Target, a YgiT-type zinc finger domain protein: MKIKNRKKEYDYGECEICNTSMEEKYIKQDFWIRGELIVVEDVPAGVCPQCGEKVVKADVGRRITRLLENTERIAKAPKISVPTIKFDKEKTEV

Starting minibinder: NIDKEVVDLFLKEVSKKYNSEAILLEKEVYNVKDYSILFIVFRLLKGKKERDFIGILPYDKDNPKKAPQAFKNGSFILLKVVQ

Predicted structure:
Amino acid sequence: MKIKNRKKEYDYGECEICNTSMEEKYIKQDFWIRGELIVVEDVPAGVCPQCGEKVVKADVGRRITRLLENTERIAKAPKISVPTIKFDKEKTEV
Amino acid sequence: NIDKEVVDLFLKEVSKKYNSEAILLEKEVYNVKDYSILFIVFRLLKGKKERDFIGILPYDKDNPKKAPQAFKNGSFILLKVVQ
């Protein structure tokens, strides 16, 4: 029922790392795939305010999976410009 | 076999990260040209608590043993199953 629980914050419970109560936020979730950055925006998630761990509801996760699977949609997606800065003196890992 | 290797590596990594026993409940792998996506449902056991989670892990199917590197780089999302 779309009018039921969507108006209330979901109880995401406690963070699995630090046991802090999770807060509902709409996040940008990044994925690095074959060295390329893909960002999924406006993801409803539970976020730990202490350590930053993130969880989502199962249906949200399934939708994310379908978005990541759809390479044509990714190719047509809007792009953003992201500055990149090399760490001059010590290059260790990428 | 590659799917099993990636699943086993993922469960080991989440078990270490969350200091919990990780039990596989479901898995599915989506193959897309140059990469795969592991969709995995697992249970974390931590003391008296058990909780079910979904992991979404894109990985390079040409280098499946490097999939744990994606965990360390934060290239997967842990999705609590909320009833």

All structures and outcomes below were computed from predicted complexes and their interfaces, not measured.

## Step 1: Lys80→Arg

Lys80, on the binder's fourth strand, lay against target Val55 and hydrogen-bonded to the backbone of target Tyr12 and Val56. The Lys80→Arg variant was predicted to be a better binder than the starting design and became the parent, the design on which further substitutions were made. Arg80 rested on target Ala58 instead, and binder Leu79 left target Gly61. These contacts did not explain the gain.

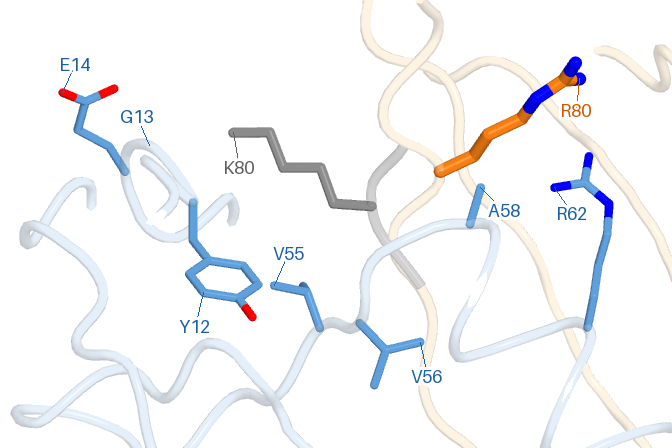
Lys80→Arg, with the old side chain in gray, the new one in orange, and target residues including Tyr12, Val55, Val56 and Ala58 in blue. Here and below, any dashes link polar atoms that lie close in one sampled model; only those that persist from model to model count as bonds in the text.

## Step 2: Leu79→Lys + Gln83→Asn

Binder Leu79 touched target Val55 and Val56, pairing backbones with the latter, while the terminal Gln83 had no lasting partner. The computed verdict was weaker binding than the parent's. Lys79 only grazed the target, and Asn83 made a backbone hydrogen bond to target Tyr10. The binder shifted, its helix losing target Glu16, Ile17 and Glu53, and the new contacts probably compensated too little.

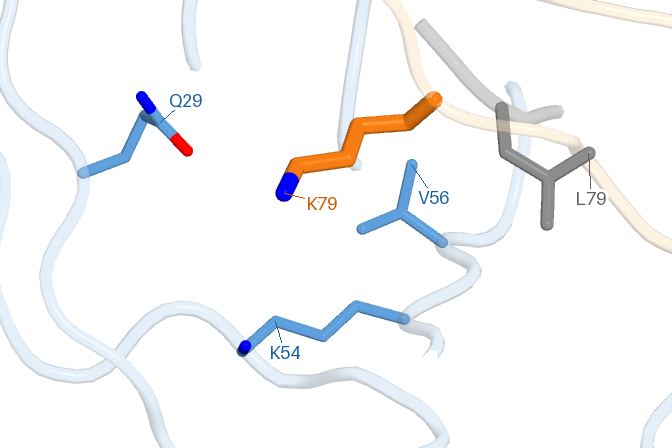
Leu79→Lys near target Gln29, Lys54 and Val56, with the old binder superimposed on the new pose.

## Step 3: Val32→Thr + Asp34→Gly + Ser75→Asn

In the binder's loops, Val32 touched target Glu69, while Asp34 and Ser75 made backbone hydrogen bonds to target Arg34 and Gln29, respectively. The variant underperformed the parent in modelled binding. Thr32 added target Thr71, Gly34 kept its bond, and Asn75 switched to target Trp32. The contacts offered no clear cause, though glycine may have loosened its loop.

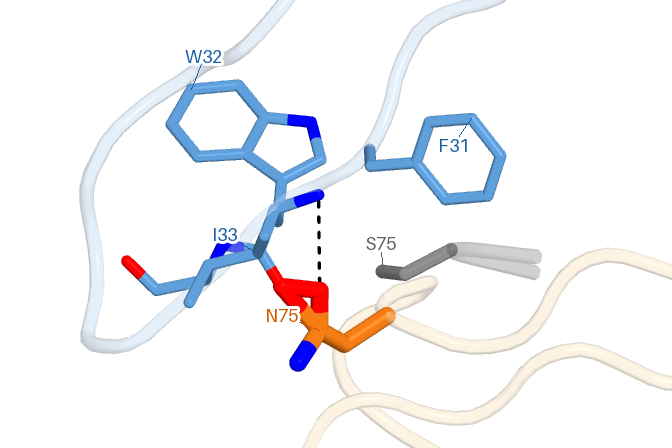
Ser75→Asn near target Phe31, Trp32 and Ile33, with the old binder superimposed on the new pose.

## Step 4: Leu9→Glu + Leu79→Gln

Leu9, in the binder's helix, made no stable target contact, whereas Leu79 sat against target Val55 and Val56. Predicted affinity went down. Glu9 found no partner, and Gln79 merely brushed the valines. Lost hydrophobic packing was a plausible cause, as was a disturbance of the helix.

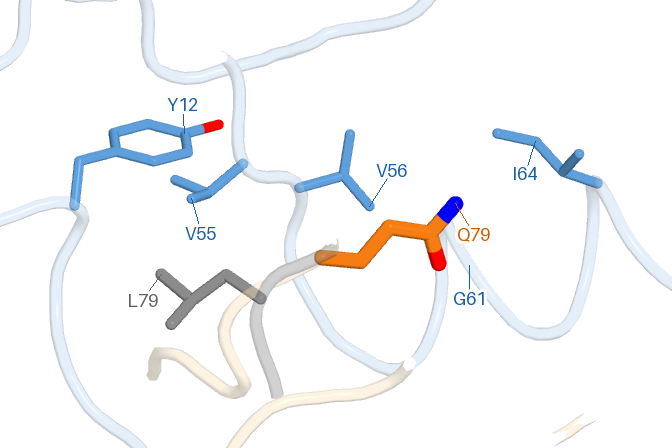
Leu79→Gln near target Val55, Val56, Gly61 and Ile64.

## Step 5: Arg51→Pro + Ile77→Val

Arg51, on the binder's third strand, formed salt bridges with target Glu14 and Glu16, and Ile77, on the fourth, touched target Gln29. Binding was expected to deteriorate. Pro51 had no partner, Val77 met target Gln29 and Phe31, and the binder shifted, shedding helix contacts. Proline removed a complementary charge and suits strands poorly, making it the likelier cause.

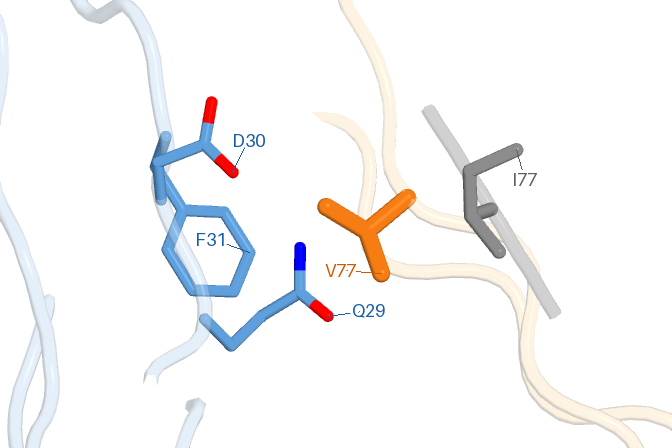
Ile77→Val near target Gln29, Asp30 and Phe31, with the old binder superimposed on the new pose.

## Step 6: Val32→Lys + Leu78→Phe

Binder Val32 leaned on target Glu69, and Leu78 skimmed the target strand from Lys54 to Val56. Against the parent, the variant ranked lower for predicted binding. Lys32 formed a salt bridge and a hydrogen bond with target Glu69, but Phe78 held no contact, and the binder moved at the expense of helix contacts. The new charge pair apparently could not offset the other changes.

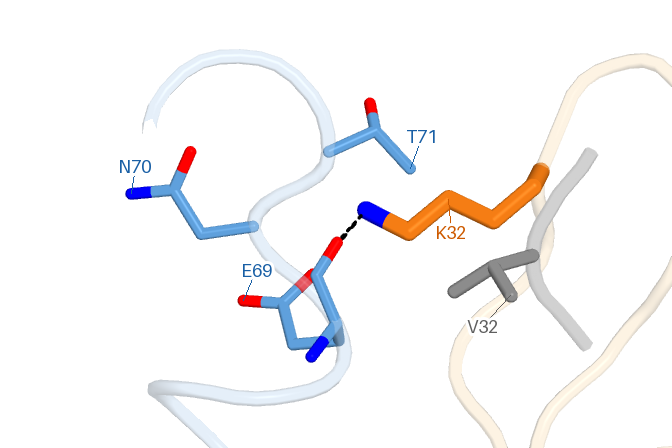
Val32→Lys beside target Glu69, Asn70 and Thr71.

## Step 7: Ile54→Gln + Leu79→Lys

Ile54, on the binder's third strand, touched target Ala58, and Leu79 covered target Val55 and Val56. This variant was modelled as a better binder than the parent and replaced it. Gln54 hydrogen-bonded to the backbone of target Ala58 and Gly61, while Lys79 bonded to target Gln29 and lay on Val56. The binder shifted, giving up helix contacts but bridging its Glu28 to target Arg62. Since Lys79 had been part of a loss in step 2, the bonds from the Gln54 amide probably mattered, although it was never tested alone.

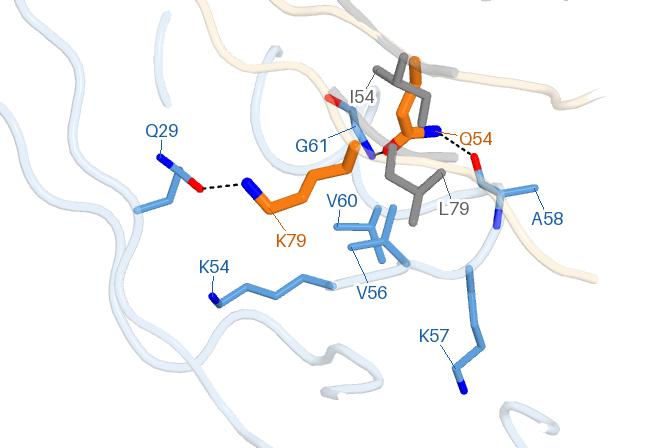
Ile54→Gln + Leu79→Lys near target Gln29, Val56, Ala58 and Gly61, with the old binder superimposed on the new pose.

## Step 8: Glu21→Lys

Glu21, on the binder's first strand, had no regular contact with the target. Computed binding was essentially unchanged, and the parent was kept. Lys21 had no partner either, so the charge reversal was probably too remote to matter.

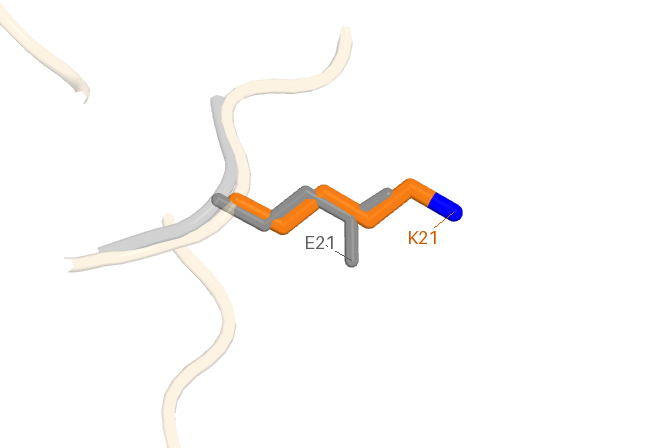
Glu21→Lys, with no target residue close enough to draw.

## Step 9: Asp34→Gly + Val41→Glu

Binder Asp34 lay against target Arg34 and made a backbone hydrogen bond to it, while Val41, on the second strand, was outside the interface. Predicted binding fell short of the parent's. Gly34 kept only the hydrogen bond, and the links from binder Glu28 to target Arg62 and binder Gln83 to target Tyr10 disappeared. Together with step 3, this suggested that the aspartate side chain was useful, though neither step isolated it.

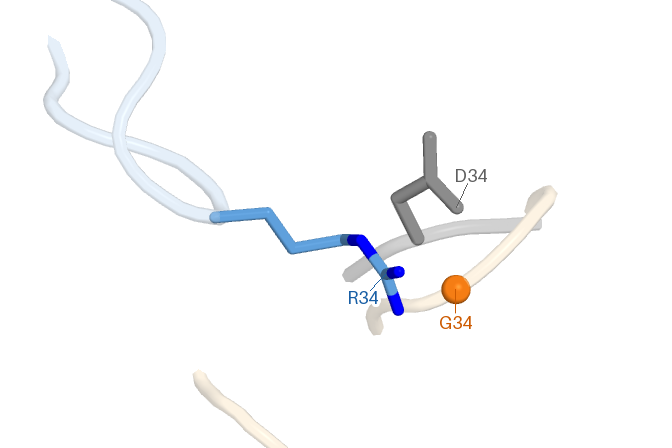
Asp34→Gly beside target Arg34, with the old binder superimposed on the new pose.

## Step 10: Phe39→Pro

Phe39, on the binder's second strand, lay across Gly61, Arg62 and Thr65 of a target helix. Predicted affinity dropped sharply. The binder could no longer be placed reliably on the target. Proline probably both removed the aromatic packing and disrupted the sheet, since it lacks a backbone NH.

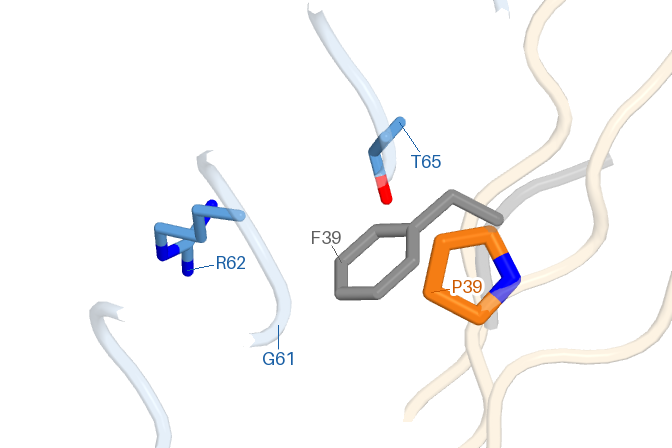
Phe39→Pro with target Gly61, Arg62 and Thr65.

## Step 11: Gln54→Met + Ile77→Thr

Binder Gln54 bonded to the backbone of target Ala58 and Gly61, and Ile77 touched target Gln29 and Phe31. Binding was expected to worsen. Thr77 kept the same partners, but Met54 simply rested on target Val56 and Gly61, and binder Glu28 lost its salt bridge. The likely cost was methionine's inability to replace the amide's hydrogen bonds.

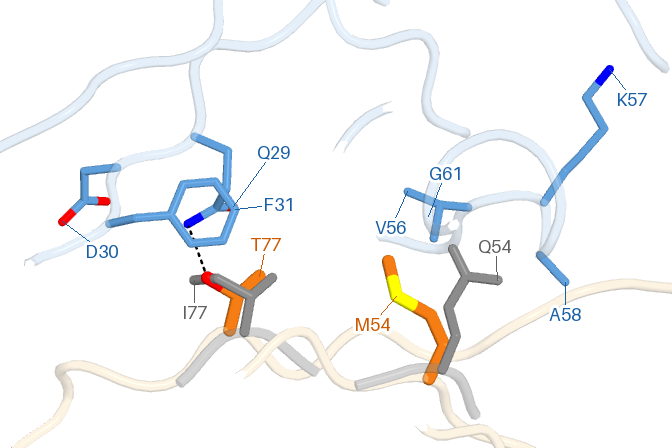
Gln54→Met + Ile77→Thr near target Gln29, Phe31, Val56, Ala58 and Gly61.

## Step 12: Val32→Thr + Ile77→Thr

Binder Val32 contacted target Glu69 and Thr71, and Ile77 contacted target Gln29 and Phe31. The variant ranked above the parent for predicted binding and was carried forward. Both threonines kept those partners. Binder Tyr30 gained a hydrogen bond to target Arg62 and contact with Arg66, while binder Tyr35 traded target Arg34 for Thr71. Threonine, branched but polar, may have suited these partly polar sites, though neither substitution could be credited alone.

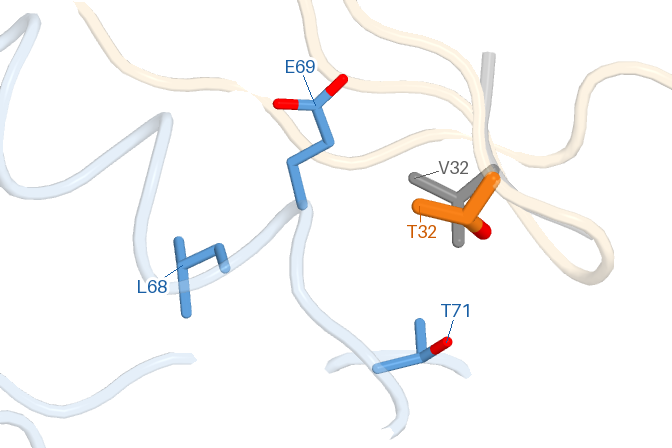
Val32→Thr beside target Leu68, Glu69 and Thr71.

## Step 13: Asn19→Gly

Asn19 sat in the loop after the binder's helix, without a stable target partner. The variant was predicted to be about as good a binder as the parent and was not adopted. Gly19 also stayed clear of the target, which probably explained the tie.

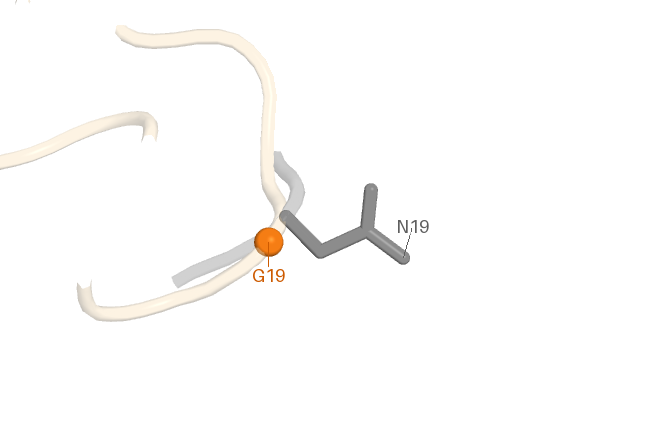
Asn19→Gly, with no target residue near enough to show.

## Step 14: Pro58→Asp

Pro58, on the binder's third strand, rested on target Ile33. The computed result was greatly weakened binding. Asp58 still touched Ile33 and also reached target Arg34, bonding to its backbone. However, binder Asp34 lost its salt bridge to that arginine, and binder Tyr30 lost its bond to target Arg62. A carboxylate is costly to strip of water and probably suited this hydrophobic patch poorly.

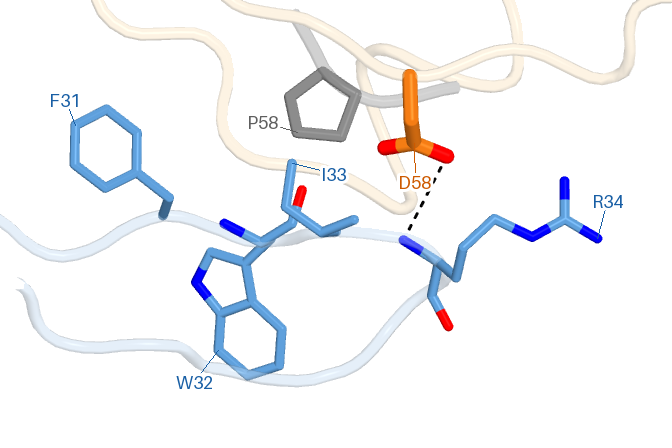
Pro58→Asp beside target Phe31, Trp32, Ile33 and Arg34.

## Step 15: Glu28→Thr + Pro58→Phe + Val81→Leu

On the binder, Glu28 formed a salt bridge with target Arg62, Pro58 touched target Ile33, and Val81 touched target Ala58. Modelled binding trailed the parent's by a wide margin. Phe58 spread over target Phe31, Ile33 and Leu68, and Leu81 added target Val56, but neither Thr28 nor binder Tyr30 bonded to Arg62. Releasing that arginine or crowding the interface with larger side chains could have been responsible.

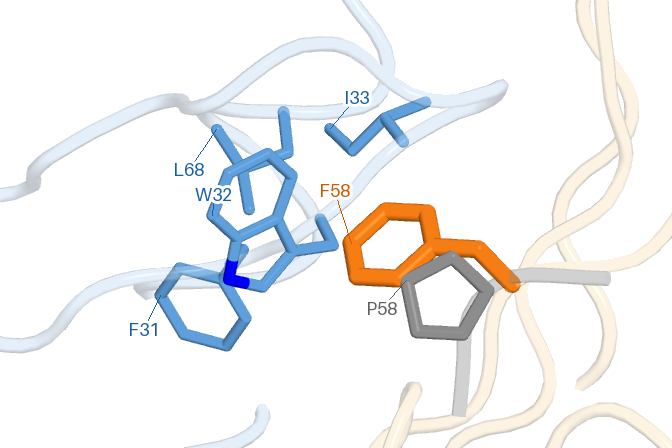
Pro58→Phe near target Phe31, Trp32, Ile33 and Leu68.

## Step 16: Pro58→Ile + Lys79→Phe

Binder Pro58 met target Ile33, while Lys79 hydrogen-bonded to target Gln29 and lay along target Lys54 and Val56. Predicted affinity stayed about the same, so the parent remained. Ile58 contacted target Phe31 and Ile33, Phe79 contacted target Gln29, Val56 and Ile64, and binder Gln83 lost its bond to target Tyr10. These hydrophobic replacements may each have been neutral, or their effects may have cancelled.

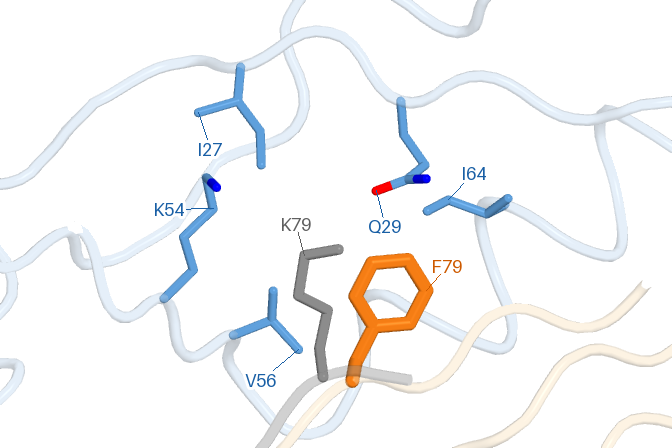
Lys79→Phe among target Ile27, Gln29, Lys54, Val56 and Ile64.

## Step 17: Val41→Glu + Leu78→Met + Lys79→Phe

Of these binder residues, only Lys79 consistently engaged the target, at Gln29, Lys54 and Val56. Binding was expected to improve, and the variant became the parent. Phe79 again reached target Gln29, Val56 and Ile64, and binder Tyr35 regained target Arg34. The ring plausibly suited this largely hydrophobic surface. Glu41 and Met78 made no lasting contacts, but an indirect contribution could not be excluded.

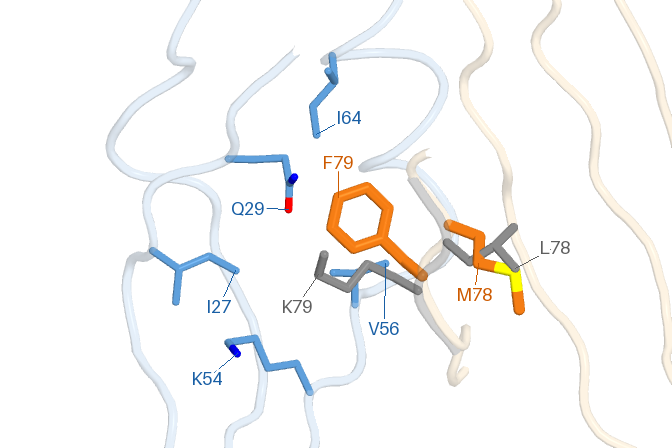
Leu78→Met + Lys79→Phe near target Gln29, Lys54, Val56 and Ile64.

## Step 18: Val81→Ala + Gln83→Leu

Binder Val81 sat on target Ala58, and Gln83 made a backbone hydrogen bond to target Tyr10. Compared with the parent, the variant ranked far lower for predicted binding. Both new residues made only glancing contact, and binder Tyr30 lost its bond to target Arg62. Together, the substitutions probably loosened the binder's C-terminal end from the target.

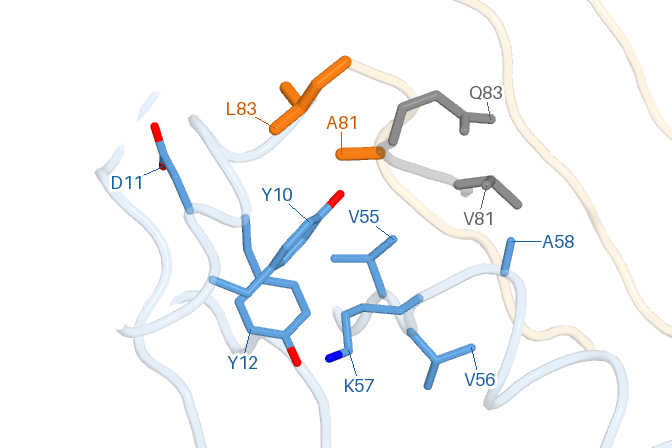
Val81→Ala + Gln83→Leu near target Tyr10, Val55, Val56 and Ala58.

## The resulting design

The best design came from step 17: NIDKEVVDLFLKEVSKKYNSEAILLEKEVYNTKDYSILFIEFRLLKGKKERDFQGILPYDKDNPKKAPQAFKNGSFTMFRVVQ

It carried Val32→Thr + Val41→Glu + Ile54→Gln + Ile77→Thr + Leu78→Met + Leu79→Phe + Lys80→Arg. Its predicted binding was far better than the starting design's, and its interface was modelled with confidence.

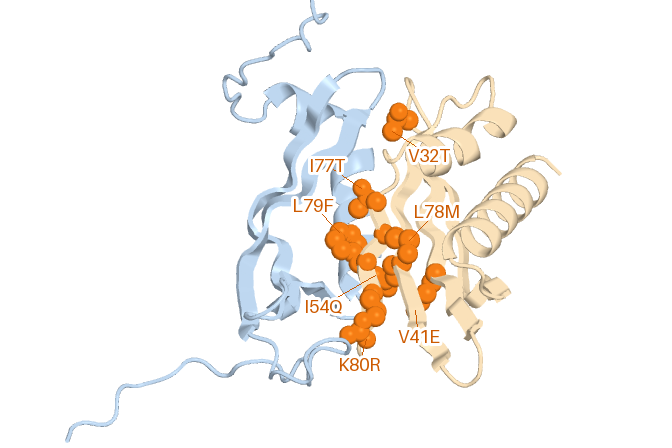
The final complex, with the target in pale blue, the binder in pale orange, and side chains that differ from the start as orange spheres.

## What the predictions favored

The predictions favored a hydrophobic sheet face laid over the target helix from Gly61 to Glu69 and the neighboring Phe31, Ile33 and Val56. Binder Tyr35, Ile37, Phe39, Ile56, Pro58 and Phe79 supplied it. Position 58 appeared to suit a modest nonpolar residue, while position 79 accepted phenylalanine or a lysine that bonded to target Gln29.

Polar residues surrounded this face. On the binder, Gln54 bonded to the target backbone, Glu26, Glu28 and Tyr30 held target Arg62, and Asp34 paired with target Arg34. Binder Arg51 and Arg80 met the acidic target patch around Glu16, and threonines fitted at positions 32 and 77. At the C-terminal end, binder Arg80 and Val82 paired backbones with the target around Val56, supported by binder Val81 and Gln83.

The predictions argued most clearly against proline at binder position 39 and aspartate at 58. Less directly, combined substitutions argued against giving up Glu28, Asp34, Arg51 or Gln54, and against replacing Val81 and Gln83 together.